Engineer: The binder covers a largely helical, nonpolar surface, edged by loops and a few charged side chains, on 3-phenylpropionate-dihydrodiol/cinnamic acid-dihydrodiol dehydrogenase. It is a nanobody, numbered sequentially along its chain rather than by an antibody scheme.

The target sequence: MSIAIVTGGASGIGRAIATSLVARGDTVVVTDINAAGAQAVADKLNTLGKGKATAAALDVTDADAVADLFTGVKAEHGRLDLVFNNAGISIGGAAEELTLAHWDRAIDINLKGVVHGVHAAYPIMLEQRSGHIVNTASLAGLVPMPLGIPYTATKHAVVGLSLGLRAEAAGRGVKVSVVCPSFVDTPLLTNVNPDLPATSMSGDAKDDIQKAAPRLYTAEKLAADIMRGVDRNKALIVAPAHGRAAWRGVRLNPGAATRVAGLAVSRIRSGK

The starting nanobody: EVQLVESGGGLVQAGGSLRLSCVASGIPLEYFMIAWYRQPPGNERDWVATIFLDYIEYADSVKGRFTVSRDNAKNTLYLQMNSLEPEDTATYYCWDMVFNIWGQGTLVTVSS

A model of the two together, with the target as the first chain:
């Protein structure tokens, strides 16, 4: 039985991870900026008759709130075993359509939100000489994903920081993994940023992904793969695994990989 | 027009072999990320294998039994399936991630 925190746990991958943790008997704090959504998830999970869940409202961009929540969980339960820094948003649009506000939003949530979780959890886990930090990046953290470059940039940064921290944590009892999901049915692709200028990519991304990958992976199946990777202490968890070949191709031949990405952009633009 | 067409499916006894083909038109397969997926009856599609450039990855359930290869002159991707088991019964699809194109599928039935 483990004590876990999941950010972005009200929906999508985070909800599915929380579900997997409770189903195996863990105690999970489901956190989200959507307080009502987090509570609904916790209530549902408590009907399973296995582990237990509580909810907490949390804006991951608020470093003090993150620190307070994480230290509070440690104080209440005596330990913090797992942290899933999963909260994130998508930003879509051609580079010329995106404003610095789009960039700031992506950086504040996708990158700083993870940094705040790491900053709060790592000292606790070092003191324990135990724990596992799991950061959600994306396939876009491994390949040159166009038409959303703030998202791509932040997810690459999450991969880099995770692997760097894993190297520092080696031999100190703390584990670090980064998850690179793709083609998952999740509200991330349908989230809009109503306080930001619209782009040509507004509203259509989920429909295109669902057509492309007709229920290839539910969030539940993805969470199962993630938990297997976490249990095996994998540095990089690519799920679905089809993305591993893409990652290796990019690393050894980035010129060819960017040409392929450019062909995909050309098709999208001609199809409008 | 980019298209992918699978063929080579059929009925085979357990322990047997089949080779599936995925013929592409409108794209040079050499540069594209192509995956094999399969959909068992009444189930969701499962990933089988992916090729991108010269890198190939296999699902654990087929590793050692299935082999992907490519013939660039024929613009064709192959899935060689050996030591087939009844659990391999499915409709097999090829999928191009770059243009998001699926083939129509080819049915493989493995009898016990």

Analyst: Every structure and outcome here is a computed prediction, not a laboratory measurement. At the start, the nanobody's CDR2 lies along the target helix running through Ala245 and Gly249, while CDR3 reaches the target's Phe183 and the helix bearing Val260 and Arg267. Residues numbered above 112 always belong to the target.

Engineer: True or false: with M97K+V98Y+F99L, the nanobody no longer binds as well as the starting design.

Analyst: True, it is predicted to bind less well. In its CDR3, Met97 touches the target's Phe183, Val98 meets Val260 and Ala264, and Phe99 meets Leu263 and Arg267. The candidate has no reliable modelled placement. Burying lysine's charge could be costly, but the substitutions come together, so none can be singled out.

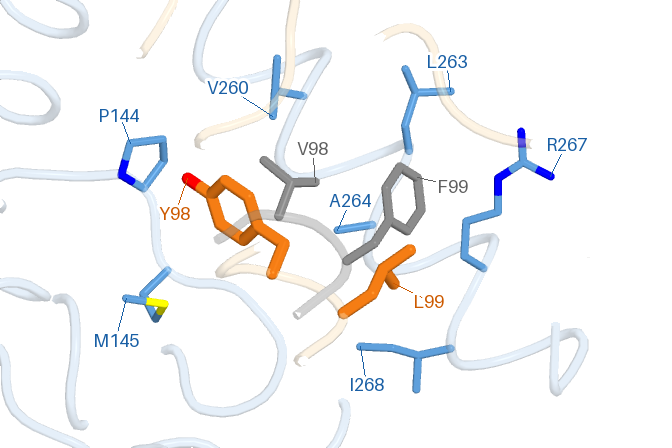
V98Y+F99L near the target's Met145, Val260 and Arg267, with old side chains gray, new ones orange and target residues blue. The close-ups each come from a single predicted structure, whose polar contacts are dashed; the text counts only contacts that most of the models share.

Engineer: Say whether L53I+V98Y+F99L raises binding.

Analyst: It does, in the prediction, and this becomes the best design so far. Tyr98 keeps valine's contact with the target's Val260 and Ala264, adds Met145 and Ala261, and hydrogen-bonds to the backbone of Pro144. Leu99 trades Leu263 and Arg267 for Ala264 and Ile268. In CDR2, Ile53 keeps Ala256 but leaves Gly249. Tyrosine's bridge from helix to loop looks useful, though the gain belongs to the set. The shared CDR3 pair also makes lysine the likelier problem in the previous candidate.

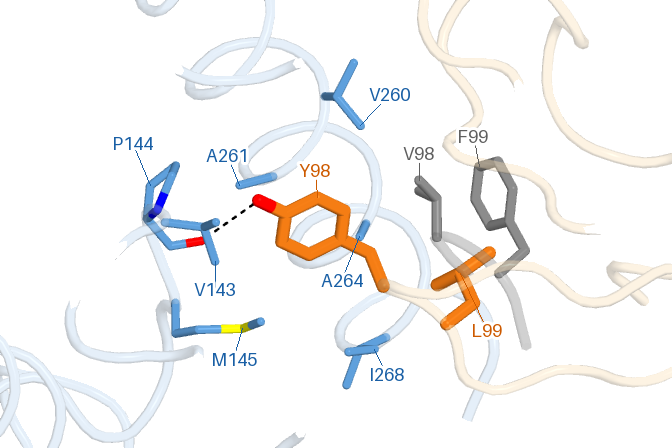
V98Y+F99L beside the target's Pro144, Met145, Ala264 and Ile268.

Engineer: Could you check whether M97F gives the target a stronger partner than the best design so far?

Analyst: Yes, a stronger predicted partner, so it carries forward. In this background, CDR3's Met97 touches only the target's Ala246. Phenylalanine keeps that contact and reaches Leu139 and Met145, while the nanobody's Phe32 gains Val260. The broad ring probably fills a hydrophobic recess that methionine leaves partly empty.

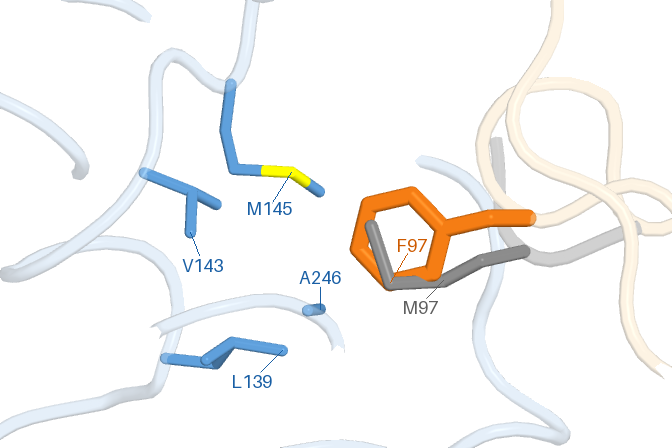
M97F among the target's Leu139, Val143, Met145 and Ala246.

Engineer: Should I prioritize Y55F when choosing which binders to make?

Analyst: No, deprioritize it; predicted binding falls sharply. At this CDR2 position, either ring rests against the target's Arg248, Gly249 and Leu252. Only a hydroxyl is removed, and it has no modelled hydrogen bond to the target. Some contacts elsewhere rearrange, with the nanobody's Tyr37 leaving His242, but they don't explain so large a drop.

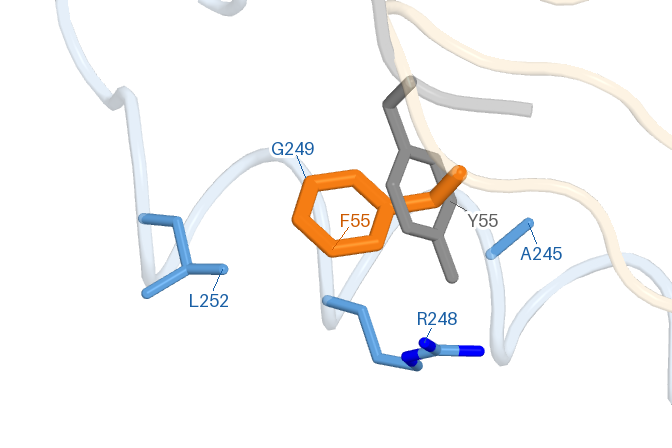
Y55F beside the target's Arg248, Gly249 and Leu252.

Engineer: Tell me plainly whether Y31I helps or harms binding.

Analyst: It helps, by the prediction, and joins the best design so far. Tyr31 in CDR1 only grazes the target's Val260 and Leu263, whereas isoleucine settles against Leu263. A compact aliphatic side chain seems to fit that leucine better than a long ring with a polar tip.

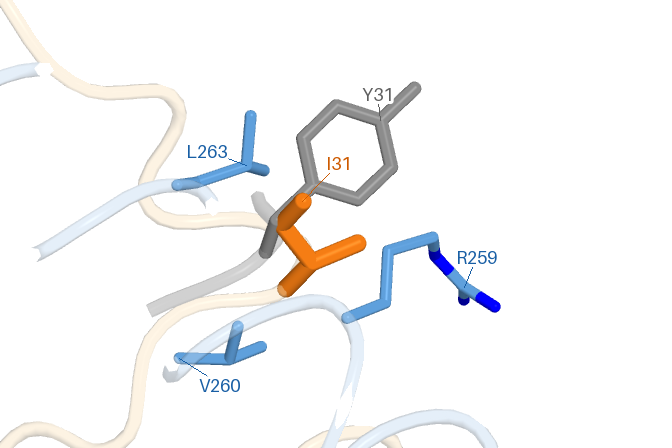
Y31I near the target's Val260 and Leu263.

Engineer: True or false: with M33F, the nanobody no longer binds as well as the best design so far.

Analyst: True, its computed binding is weaker. Met33 in CDR1 touches the target's Ala246, and phenylalanine adds Val250. However, the neighbouring Phe32 loses Val260 and Leu263. The rigid ring may gain its contact by displacing that neighbour, so flexible methionine stays.

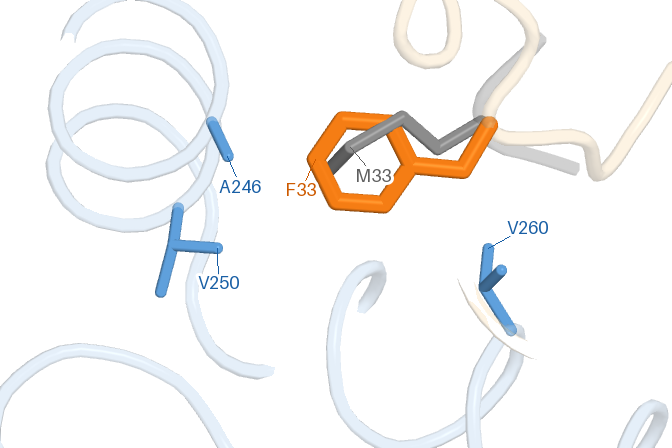
M33F with the target's Ala246, Val250 and Val260.

Engineer: Say whether Y98I raises binding.

Analyst: It doesn't; it lowers predicted binding greatly. CDR3's Tyr98 spans the target's loop from Pro144 to Pro146 and the helix at Val260, Ala261 and Ala264. With isoleucine, no dependable arrangement of the complex emerges. It lacks both the ring's reach and the hydroxyl for bonding to Pro144's backbone, and either loss could matter.

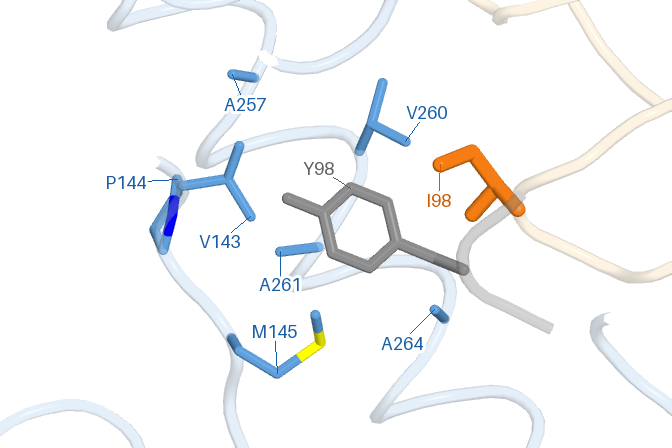
Y98I between the target's Pro144, Met145, Val260 and Ala264.

Engineer: Could you check whether Y55F, now with Ile31 present, gives the target a stronger partner?

Analyst: No, a weaker one in the model, though the drop is smaller than before. Phe55 retains the target's Arg248, Gly249 and Leu252 and adds Ala245, while the nanobody's Tyr98 loses its nonpolar contact with Pro144. Tyrosine is preferred in both backgrounds, perhaps because a polar tip suits a site beside arginine.

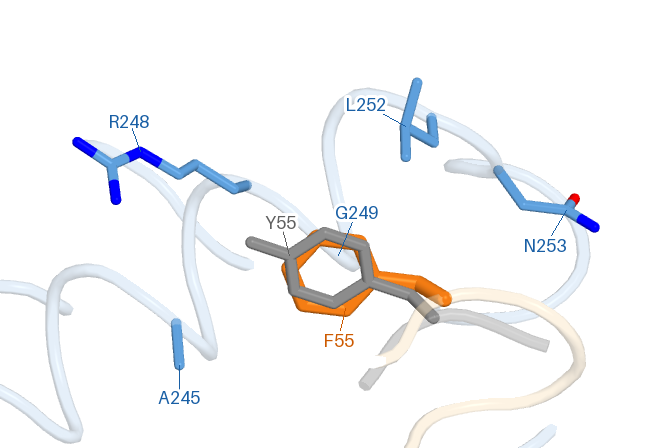
Y55F with the target's Ala245, Arg248, Gly249 and Leu252.

Engineer: Should I prioritize F52Y?

Analyst: No, deprioritize it; expected binding falls steeply. Phe52 in CDR2 nestles among the target's Gly249, Val250, Asn253, Ala256, Ala257 and Val260. Tyrosine gains a hydrogen bond to Ala257's backbone, but of those neighbours it keeps only Gly249 and Ala257. Accommodating the hydroxyl apparently pulls the ring out of a snug site, costing more than the bond repays.

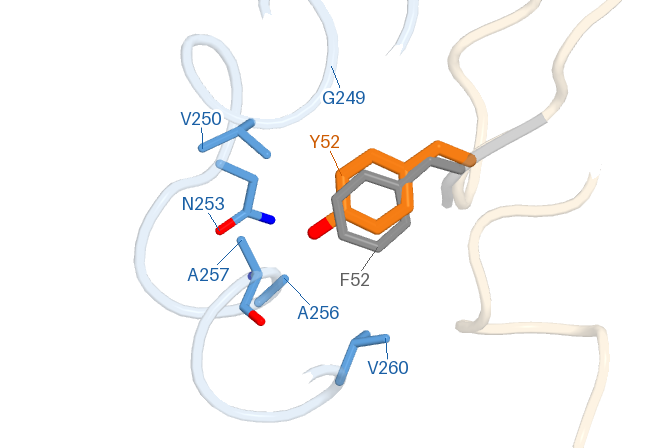
F52Y among the target's Gly249, Val250, Ala257 and Val260.

Engineer: Tell me plainly whether G26I helps or harms binding.

Analyst: Neither, really; predicted binding is about the same. Gly26 in CDR1 hydrogen-bonds through its backbone to the target's Arg267. Isoleucine replaces that bond with side-chain contact to the same arginine. The exchange looks roughly even, and glycine stays.

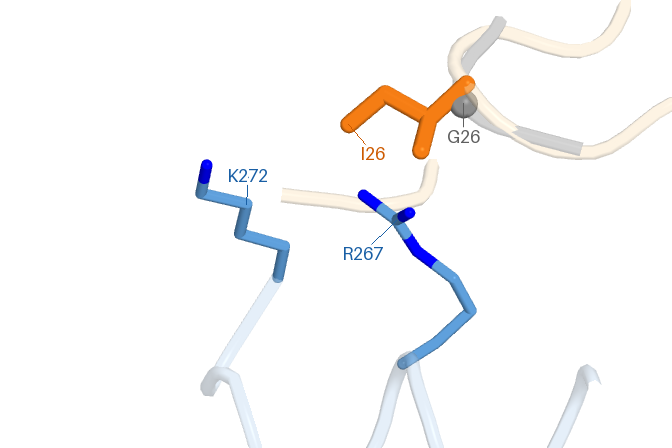
G26I near the target's Arg267 and Lys272.

Engineer: True or false: with Y98L, the nanobody no longer binds as well as the best design so far.

Analyst: True, it is predicted to bind far less well. Leucine keeps the target's Val260 and Ala264 but loses Ala261 and the loop from Pro144 to Pro146, hydrogen bond included. The nanobody shifts, and its Ile31 leaves Leu263. Together with Y98I, this suggests that hydrophobicity alone is insufficient here and that tyrosine helps set the whole orientation.

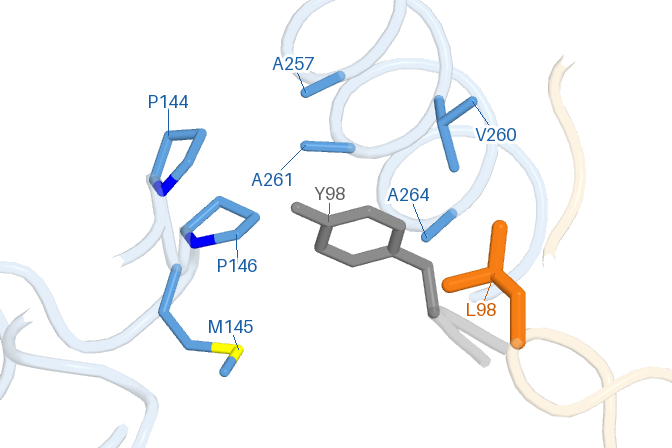
Y98L with the target's Pro144, Met145, Val260 and Ala264.

Engineer: Say whether I53L raises binding.

Analyst: It doesn't; restoring the original leucine lowers computed binding substantially. Ile53 in CDR2 touches the target's Asn253 and Ala256, while leucine swaps Asn253 for Gly249. The nanobody's Phe52 also loses Ala256, and its Tyr37 and Trp47 lose His242 and Ala245, respectively. These side chains are isomers, so shape probably matters: branching next to the backbone may seat CDR2 better.

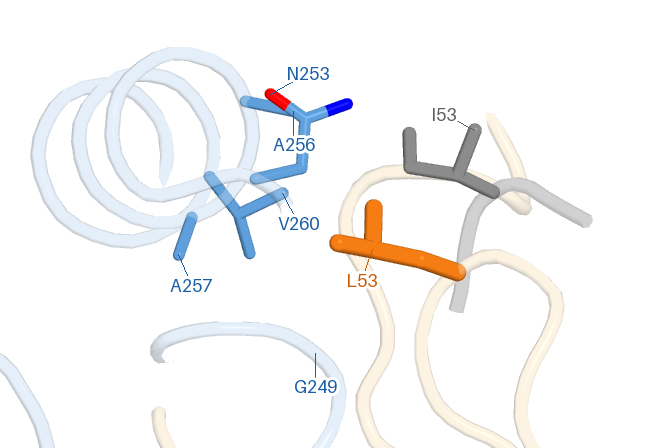
I53L near the target's Gly249, Asn253 and Ala256.

Engineer: Could you check whether Y55L gives the target a stronger partner?

Analyst: No, a much weaker one, as modelled. Leucine still reaches the target's Arg248 but gives up Gly249 and Leu252, and the nanobody's Phe52 again loses Ala256. A flat ring can lie close against a helix where glycine leaves room, which leucine seems unable to do. The Y55F results suggest that even a ring is insufficient without its hydroxyl.

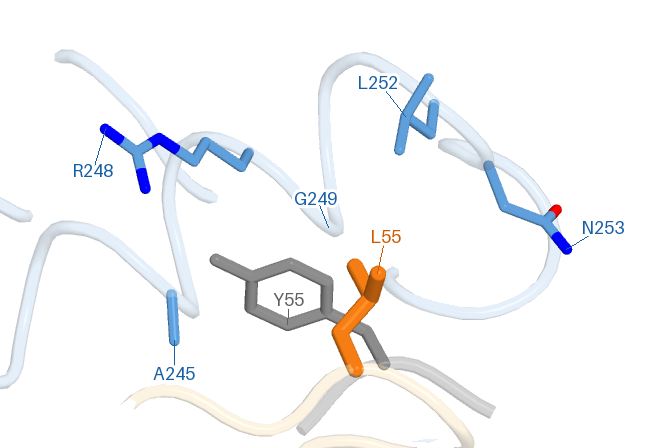
Y55L beside the target's Arg248, Gly249 and Leu252.

Engineer: Should I prioritize F32L?

Analyst: No, deprioritize it; predicted binding falls. Phe32 in CDR1 covers the target's Val260, Leu263 and Ala264, whereas leucine makes no lasting contact. In CDR3, Tyr98 loses Ala264 and Leu99 trades Ile268 for Arg267. The ring probably both reaches the helix and supports the neighbouring loop.

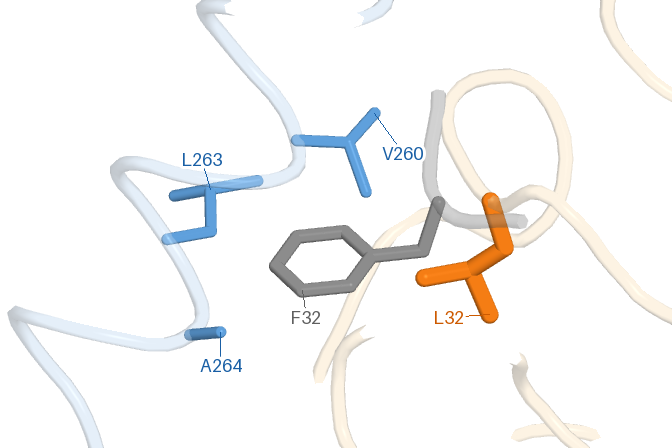
F32L facing the target's Val260, Leu263 and Ala264.

Engineer: Tell me plainly whether F52L+Y55G+Y98S helps or harms binding.

Analyst: It harms predicted binding severely, leaving no trustworthy placement. The candidate removes the CDR2 rings on either side of the target's Gly249 and the CDR3 ring that reaches Pro144. Smaller side chains would cover much less surface, though each substitution's share of the loss is unknown.

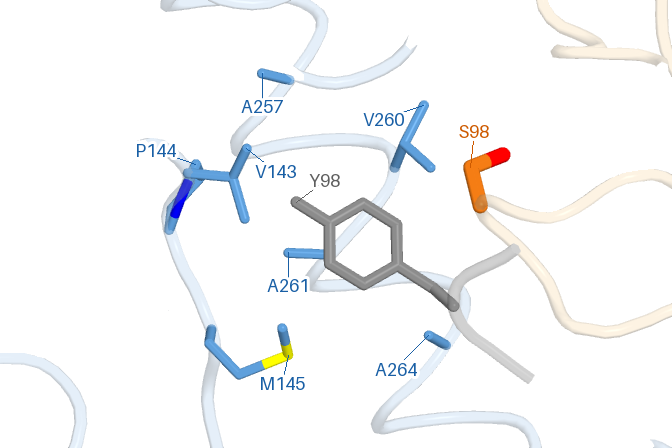
Y98S near the target's Pro144, Met145, Val260 and Ala264.

Engineer: True or false: with I53V, the nanobody no longer binds as well as the best design so far.

Analyst: False; it is predicted to bind better, and valine is kept. At this CDR2 position, it retains isoleucine's contact with the target's Asn253 and drops Ala256. The contacts alone don't explain the gain. Valine keeps the branch next to the backbone that leucine lacks, and its smaller size may ease crowding.

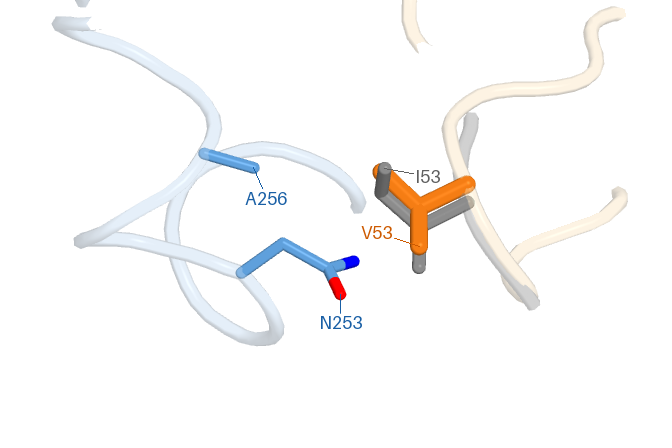
I53V beside the target's Asn253 and Ala256.

Engineer: Which design comes out best overall?

Analyst: That last candidate, which is Y31I+L53V+M97F+V98Y+F99L relative to the start. Its modelled interface is confident, and its predicted binding is far better than the starting design's.

Its sequence: EVQLVESGGGLVQAGGSLRLSCVASGIPLEIFMIAWYRQPPGNERDWVATIFVDYIEYADSVKGRFTVSRDNAKNTLYLQMNSLEPEDTATYYCWDFYLNIWGQGTLVTVSS

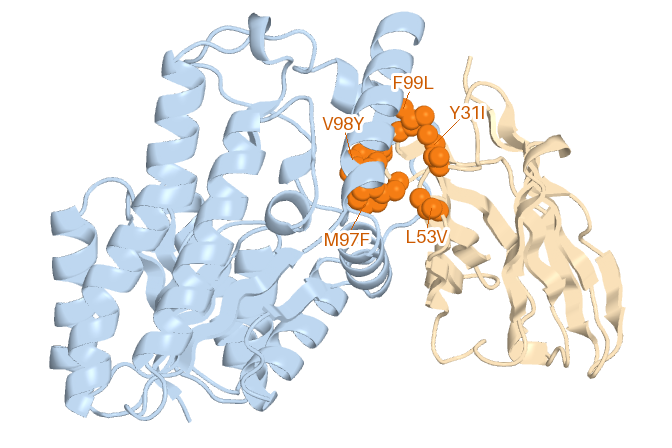
The whole final complex, with the target pale blue, the nanobody pale orange and side chains that differ from the start as orange spheres.

Engineer: What does this target want from a binder?

Analyst: The predictions favor well-fitted aromatic rings on its nonpolar surface. In CDR3, they favor Tyr98, linking the target's Pro144 backbone to the Val260 helix, and Phe97 in the recess by Leu139 and Met145. In CDR2, they favor Phe52 without a hydroxyl, Tyr55 with one, and a small, beta-branched residue at 53. In CDR1, they favor Phe32 on the helix, compact Ile31 against the target's Leu263, and flexible Met33.

Position 26 tolerates isoleucine, and Leu99 is never tested alone. The nanobody's Glu44 and Glu57 form modelled salt bridges with the target's Lys221 and Arg248, respectively, but their contribution is also untested.

The predictions argue against aliphatic replacements at 32, 55 and 98, leucine at 53, phenylalanine at 33 and, less certainly, lysine at 97. They also disfavor gaining a contact or hydrogen bond at the expense of the close fit around it.